# Side-chain swaps in a minibinder against a winged helix-turn-helix regulator

The binder covers one face of a helix and a neighbouring turn on its target, a winged helix-turn-helix transcriptional regulator from a Geminicoccaceae bacterium. This surface has a nonpolar centre with acidic residues on either side. All structures and outcomes are computed, and none has been confirmed by experiment.

Target sequence: MSRLLDLEHFVPFRLNRLAGEISRRLSFVYGERFGIDIPQWRVIVTLGDGRNARAQDIANHTRMHKSSVSRAVSRLIARGLVERSSNDLDRREAPLQLTAEGERIFAELAPVVLDFEQCFLEGLEIGDRRSLQLLLDRLERKLGIGDT

Starting binder, 72 residues: MSKYILKAILKYLTTAARLGEKIARGERLSDEERREYGKARRTAEFFIRRYFRRSGGTVEDLARELAEVARE

Predicted complex (target, then binder):
Amino acid sequence: MSRLLDLEHFVPFRLNRLAGEISRRLSFVYGERFGIDIPQWRVIVTLGDGRNARAQDIANHTRMHKSSVSRAVSRLIARGLVERSSNDLDRREAPLQLTAEGERIFAELAPVVLDFEQCFLEGLEIGDRRSLQLLLDRLERKLGIGDT
Amino acid sequence: MSKYILKAILKYLTTAARLGEKIARGERLSDEERREYGKARRTAEFFIRRYFRRSGGTVEDLARELAEVARE
Repeated sequence: MSRLLDLEHFVPFRLNRLAGEISRRLSFVYGERFGIDIPQWRVIVTLGDGRNARAQDIANHTRMHKSSVSRAVSRLIARGLVERSSNDLDRREAPLQLTAEGERIFAELAPVVLDFEQCFLEGLEIGDRRSLQLLLDRLERKLGIGDT
Repeated sequence: MSKYILKAILKYLTTAARLGEKIARGERLSDEERREYGKARRTAEFFIRRYFRRSGGTVEDLARELAEVARE
């Protein structure tokens, strides 16, 4: 009698479940305080980390569907947190950036989400926290994601 | 680099320096001061690492930009 796939020991399933739960809990932290949902959070942090990005660059970076990015961007523009670059090209394809208000929100958001990470990792010894980062780095390099 | 990000770096570096000097003098930090110190160090490190990653700048470049923001 053959056994089905053991999901409790299947690393891709475990990582996906873990990432989903972390994302959900983190969303309560920034959602309650800033009124931002998960797609909006991902757009804001991507733009906050870089100078300018087109919607397709955001989708590639965050692994989001293009339609989800488009909806999040539209809502953030309506809230005055994101704008299209002041270039004279097609406005829908123009690079995106945080507005001054968007940058203020990002600067306030960062310490809150970093505090969440600290609390989340609190039960791990310092050596284990370092090992986790190293393992993530090695896996990301193996898959061709991440950078220097 | 965003003016708000540079202001954040300045704020959290200033906090960490103030509390770090208390430690260097042999003073004990209260529980609240310890939490504040940890948060300031983590937040400053986060933004400083982004500054160097994105700009390719030097410590002197960052110091100059922070000094400009501080004069506002």

Each variant is made from and compared with the reference, meaning the best design so far.

(1) With Y12L and R50E, the binder is expected to bind far less tightly than the starting design. Binder Tyr12, in helix 1, only grazes target Pro111, whereas Arg50, in helix 2, forms a salt bridge with target Asp49. A glutamate would plausibly repel that aspartate, but the variant cannot be placed reliably on the target, and neither swap is tested alone.

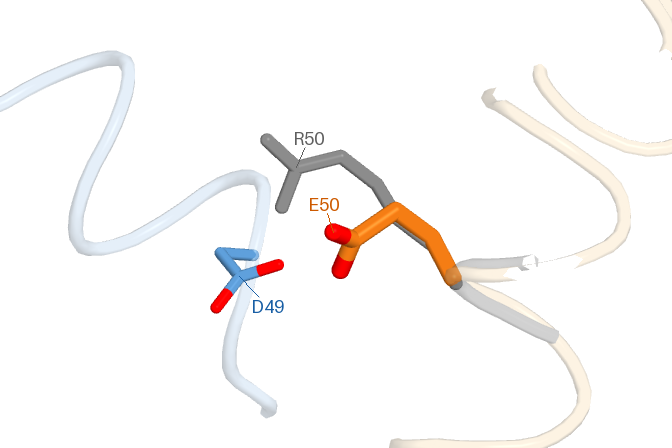
R50E beside target Asp49, overlaid on the earlier pose, with the old side chain gray, the new one orange and the target blue. In every panel, a dashed line is a polar contact in that particular model; the text counts only contacts that most of the models share.

(2) The pair S2R and F46M lowers predicted affinity. In the reference, Ser2 in the binder's opening loop hydrogen bonds to target Glu103, and Phe46 in helix 2 rests on target Phe106, Ala110 and Leu114. The variant's position is too uncertain to show what replaces these contacts, and either swap could be responsible.

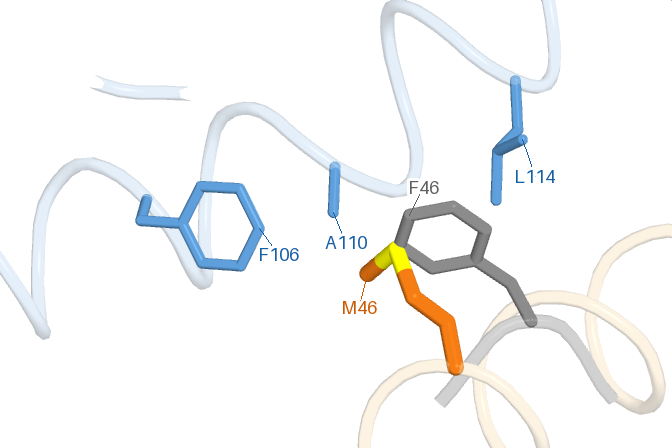
F46M with target Phe106, Ala110 and Leu114.

(3) For the Y4W variant, we expect binding on par with the reference's. Like tyrosine, tryptophan at this helix 1 position lies against target Ala100, Glu103 and Arg104. It adds a hydrogen bond to the Ala100 backbone, and binder Lys39 reaches target Pro111, but these additions bring no clear benefit.

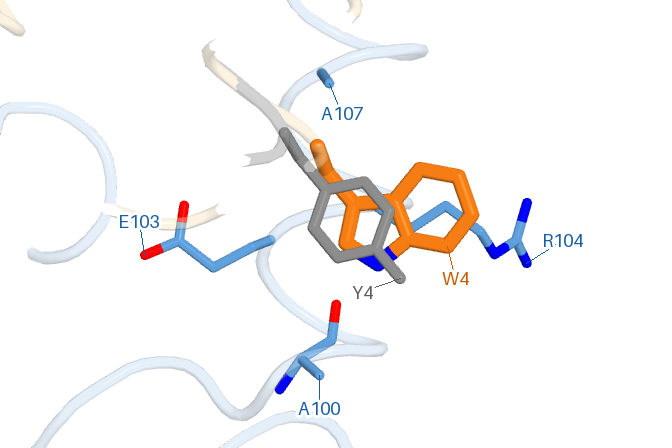
Y4W with target Ala100, Glu103, Arg104 and Ala107.

(4) Carrying Y4V, the binder is predicted to bind the target about as before. Valine still meets target Glu103 and Arg104 but falls short of Ala100, and binder Ser2 and Ile5 lose some packing. Position 4 appears not to need an aromatic ring.

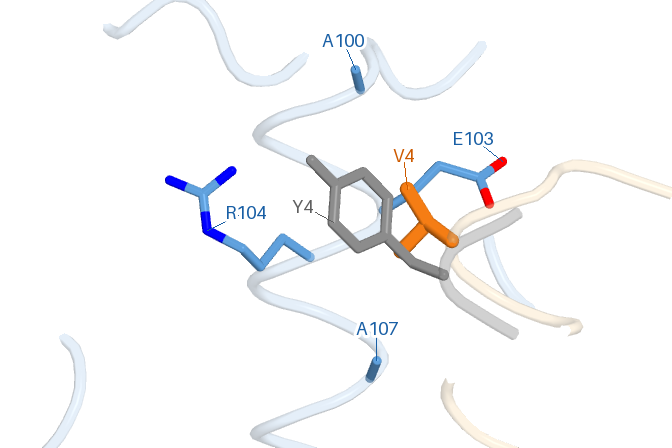
Y4V with target Ala100, Glu103, Arg104 and Ala107.

(5) Where R50Y is made, predicted affinity climbs sharply. The arginine's salt bridge to target Asp49 gives way to a ring that settles against target Gly48, Gly50, Leu98 and Glu103, with a hydrogen bond to Glu103. Binder Ser2 and Ile5 also gain contacts with that glutamate, although some packing is lost elsewhere. Glycines leave the target backbone exposed, which probably suits a flat ring with a polar tip. This variant becomes the reference.

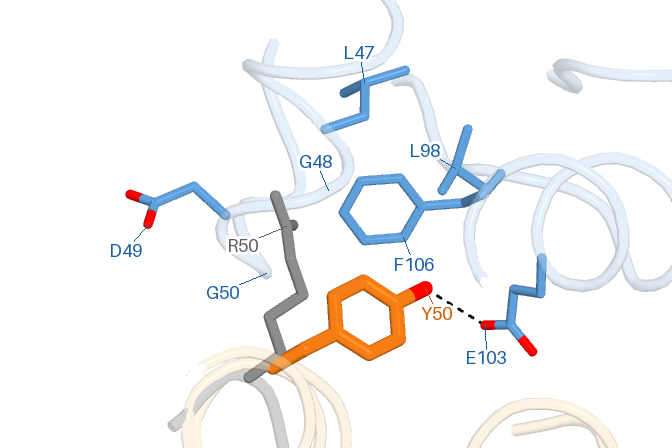
R50Y among target Gly48, Asp49, Gly50, Leu98 and Glu103, with the old binder overlaid on the new pose.

(6) The prediction for R42P with Y50R is that binding is far down. Binder Arg42, in helix 2, pairs with target Glu117 in the reference, while proline only brushes target Leu114 and may distort the helix. The restored Arg50 forms a salt bridge with target Glu103, but binder Ser2 loses its hydrogen bonds there. Undoing the previous gain could explain much of the drop, so the proline's share is unknown.

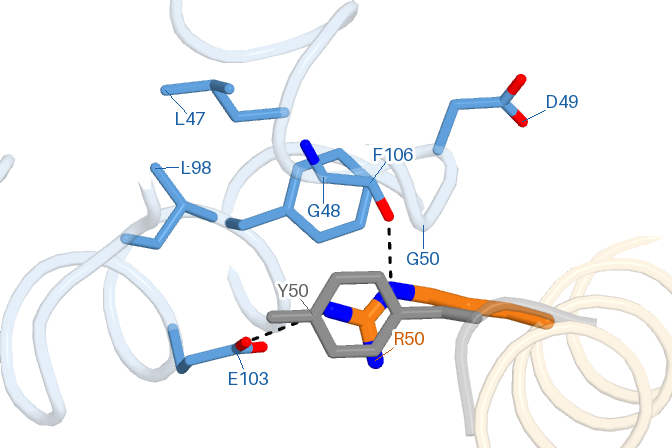
Y50R with target Gly48, Asp49, Gly50 and Glu103.

(7) With Y4F and F46Y, the binder is expected to bind about as tightly as the reference. Binder position 4 keeps its contact with target Arg104. Binder Tyr46 stays on target Phe106 and Ala110 and adds a hydrogen bond to the backbone of target Gly48, which may only repay the cost of taking its hydroxyl out of water.

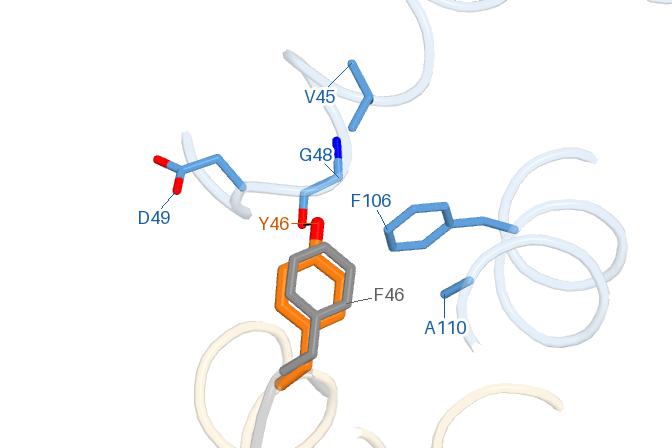
F46Y with target Gly48, Phe106 and Ala110.

(8) For the variant with F47V and Y50L, we expect weaker binding than the reference's. Binder Phe47, in helix 2, spans target Phe106, Ala107, Ala110 and Pro111, whereas valine makes no lasting contact. Binder Leu50 touches target Asp49 and Phe106 but cannot hydrogen bond to Glu103, and binder Ser2 also lets go of that residue. New contacts from binder Arg42 and Phe46 apparently do not make up for the two lost rings.

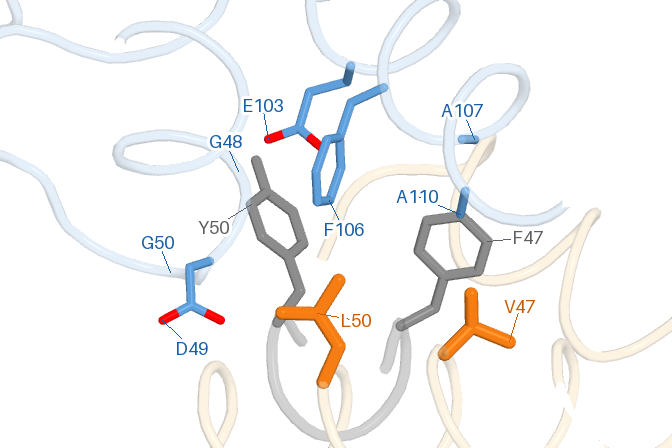
Y50L and F47V with target Asp49, Glu103, Phe106, Ala107 and Ala110.

(9) Carrying T43N and R54K, the binder is predicted to bind the target more readily. Both lie in helix 2, where position 43 touches target Pro111 before and after. Binder Arg54 hydrogen bonds to target Gln97, while Lys54 bonds to target Asn52 and, backbone to backbone, to target Gly50. Binder Arg42 also moves from target Glu117 to Leu114. A closer fit to the target loop may contribute, but the swaps are not separated. Both enter the new reference.

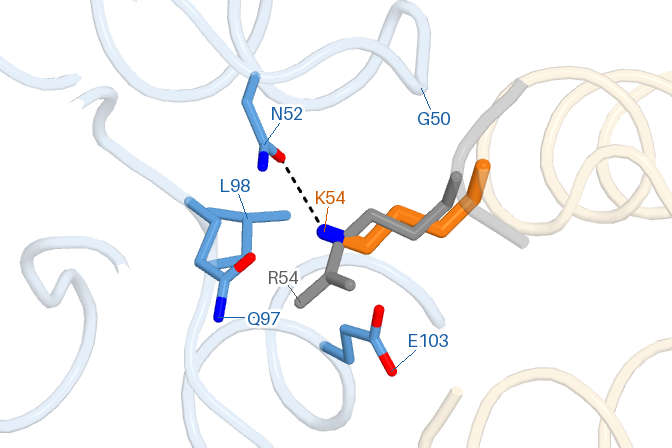
R54K with target Gly50, Asn52 and Gln97.

(10) Where F47M is made, modelled affinity falls. Methionine retains target Phe106 and Ala107 but gives up Ala110 and Pro111, and binder Tyr12 also loses its hold on Pro111. This single swap suggests that nonpolar character is not enough, and that the ring's breadth is needed to cover the patch.

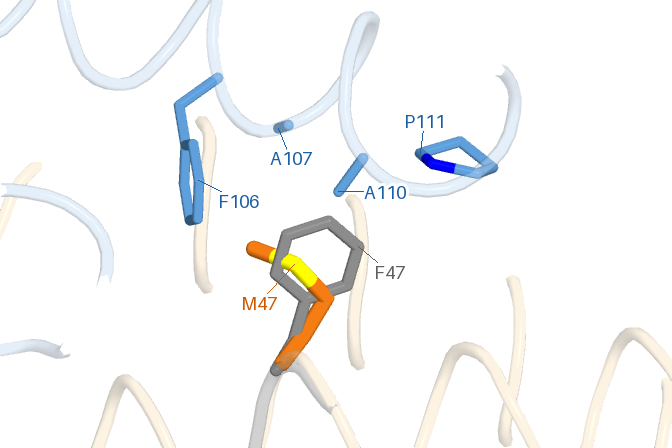
F47M with target Phe106, Ala107, Ala110 and Pro111.

(11) The prediction for Y4F is that binding is essentially flat. Phenylalanine lies against target Ala100 and Arg104 just as tyrosine does, so the hydroxyl seems dispensable.

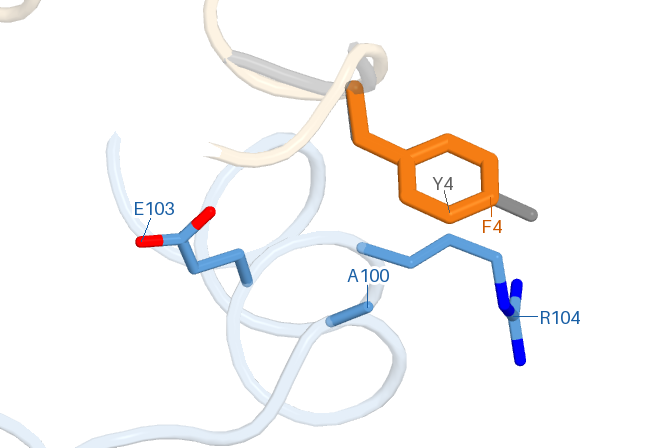
Y4F with target Ala100, Glu103 and Arg104.

(12) With Y4F and K54D, the binder is expected to bind less tightly. Y4F is neutral alone and again preserves its contacts, which points to K54D. Aspartate loses the lysine's hydrogen bonds to target Gly50 and Asn52 and scarcely reaches the loop. Its shortness, or its negative charge near an acidic surface, may be the cause.

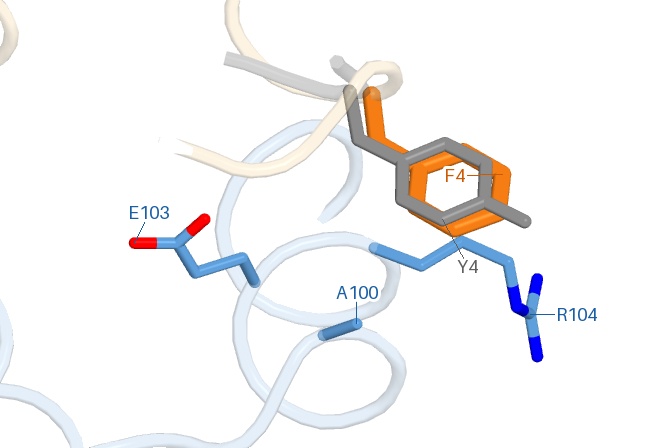
The Y4F swap of this pair, with target Ala100, Glu103 and Arg104.

(13) The pair S2Y and R42T greatly lowers predicted affinity. Binder Ser2 holds target Glu103 through both backbone and side chain, whereas tyrosine finds no stable contact. Binder Arg42 forms a salt bridge with target Asp115 and hydrogen bonds to Gln118 and the Pro111 and Leu114 backbones, while threonine merely skims Leu114. Losing polar anchors at both ends of the interface probably explains the drop, though their shares are unknown.

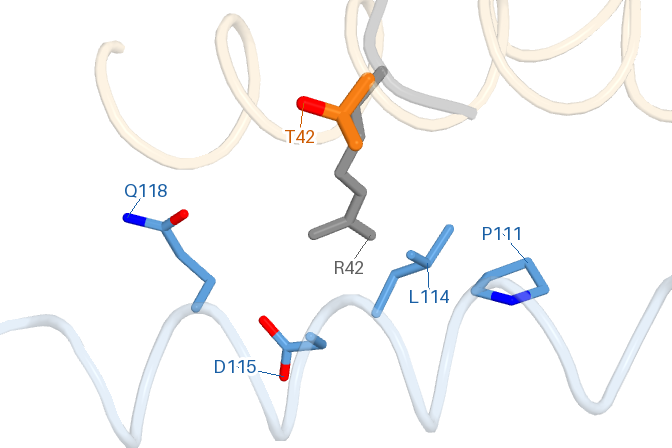
R42T with target Pro111, Leu114, Asp115 and Gln118.

(14) For the variant with R28E and R41V, we expect binding similar to the reference's. Binder position 28 lies in a loop and position 41 in helix 2. Neither engages the target steadily before or after, which is probably why the charge changes are tolerated.

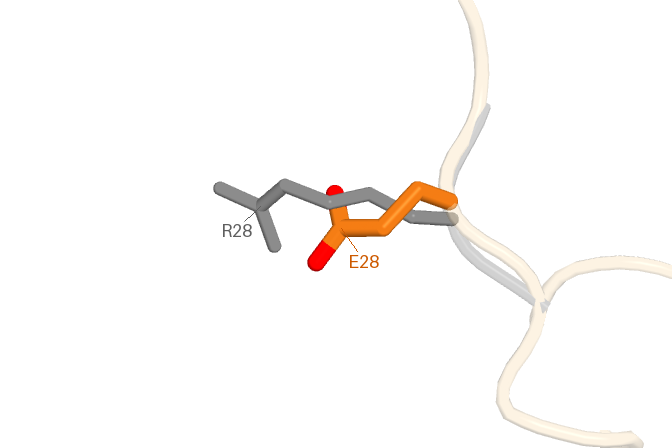
R28E, with no target residue near enough to be drawn.

(15) Carrying I5R, the binder is predicted to bind the target less readily. Binder Ile5, in helix 1, rests against target Glu103. Arginine forms a salt bridge with that residue, hydrogen bonds to the target's Gly48 backbone and touches its Phe106. However, binder Ser2 and Tyr4 leave target Ala100, and Ser2 loses its backbone bond to Glu103. The longer side chain seems to gain contacts at its neighbours' expense.

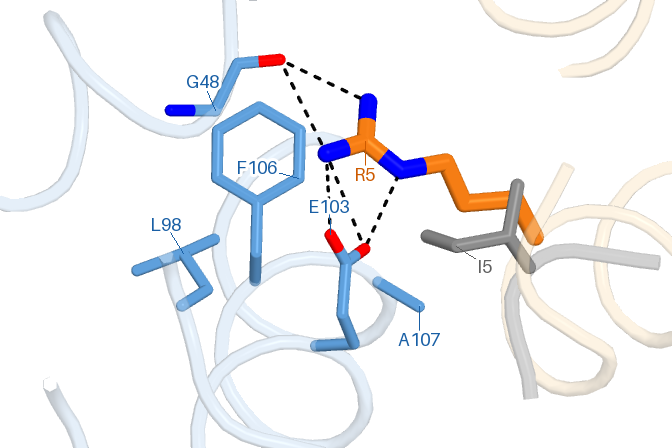
I5R with target Gly48, Glu103 and Phe106.

(16) Where Y50W is made, predicted affinity drops steeply. Tryptophan hydrogen bonds to the backbone of target Gly48 and lies on Phe106 and Ala107, but lacks the tyrosine's bond to target Glu103 and its packing against the target glycines. Binder Ser2 and Tyr4 again lose contacts. The larger ring probably does not fit the space that tyrosine fills.

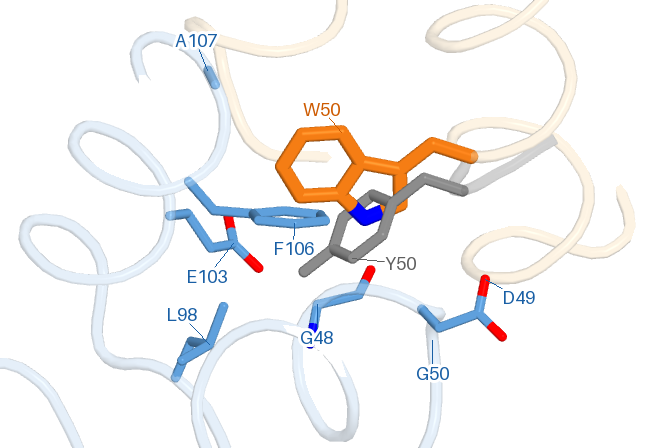
Y50W with target Gly48, Gly50, Glu103, Phe106 and Ala107.

(17) The prediction for N43S with Y50R is that binding is far down. Binder Ser43 has only glancing contact with target Pro111, against which asparagine rests. As in variant 6, binder Arg50 pairs with target Glu103 while binder Ser2 loses its hydrogen bonds to it. The repetition suggests that arginine competes with Ser2 for the glutamate, although N43S may add to the loss.

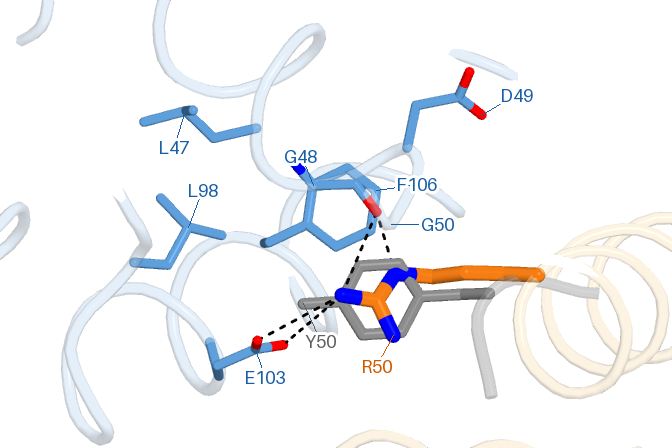
Y50R with target Gly48, Gly50, Glu103 and Phe106.

(18) With I5G, the binder is expected to bind far less tightly. Glycine removes the isoleucine's contact with target Glu103. Binder Ser2 and Tyr4 part from target Ala100, and binder Arg42 loses its bond to the target's Leu114 backbone. These scattered losses suggest that Ile5 helps seat the binder, and glycine may also loosen helix 1.

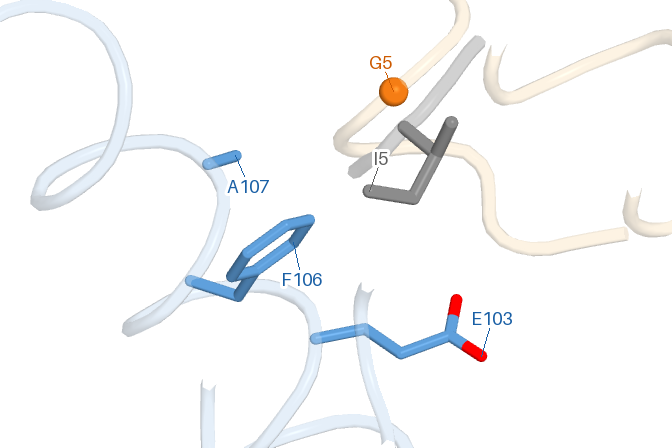
I5G with target Glu103, Phe106 and Ala107.

(19) The pair E45D and F46L raises predicted affinity. Binder position 45, in helix 2, has no persistent target contact with either side chain. Binder Leu46 only grazes target Phe106, Ala110 and Leu114, on which the phenylalanine rests. These contacts do not explain the gain, and neither swap can be credited alone. Both are carried forward.

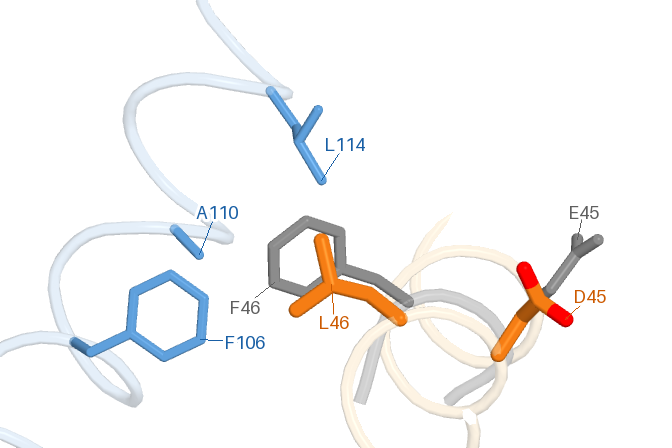
F46L and E45D with target Phe106, Ala110 and Leu114.

Variant 19 is the best design overall. It carries T43N, E45D, F46L, R50Y and R54K, has a confidently modelled interface, and is predicted to bind far better than the starting design.

Final binder: MSKYILKAILKYLTTAARLGEKIARGERLSDEERREYGKARRNADLFIRYYFRKSGGTVEDLARELAEVARE

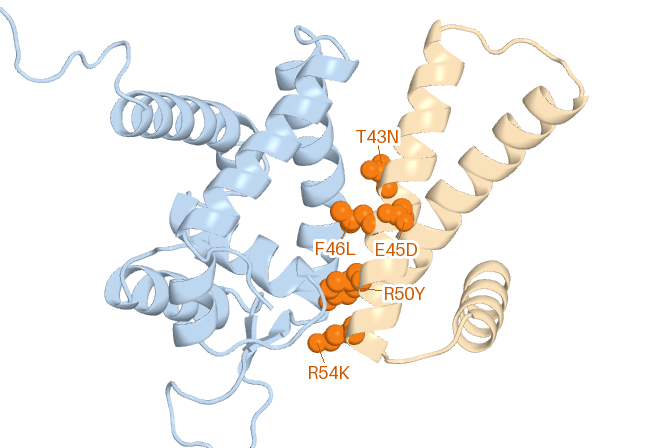
The final complex, with the target pale blue, the binder pale orange and the side chains that differ from the start as orange spheres.

The predictions favor a binder built around Tyr50 and Phe47. Tyrosine at position 50 lies against target Gly48, Gly50 and Phe106 while hydrogen bonding to Glu103, a combination that arginine, leucine and tryptophan do not reproduce. Phenylalanine at position 47 covers the nonpolar patch from target Phe106 to Pro111. Around target Glu103, the favored designs also keep a small hydrogen-bonding serine at binder position 2 and a branched, nonpolar isoleucine at position 5.

At the edges, the favored designs use long, basic side chains: binder Lys39 and Arg42 pair with target Asp115, binder Arg53 pairs with target Asp49, and binder Lys54 bonds to target Gly50, Asn52 and Gln97. Positions 39 and 53 are never varied, and the evidence for positions 2 and 42 comes from paired swaps, as do the gains with Asn43 and Lys54 and with Asp45 and Leu46. Binder positions 4, 28 and 41 tolerate the changes tried, and position 46 need not be aromatic.

The predictions argue against replacing binder Tyr50 or Phe47, putting glycine or arginine at position 5, and placing acidic side chains by the target's Asp49 and the loop that follows it. They also disfavor a new salt bridge to target Glu103 when it costs binder Ser2 its hydrogen bonding there.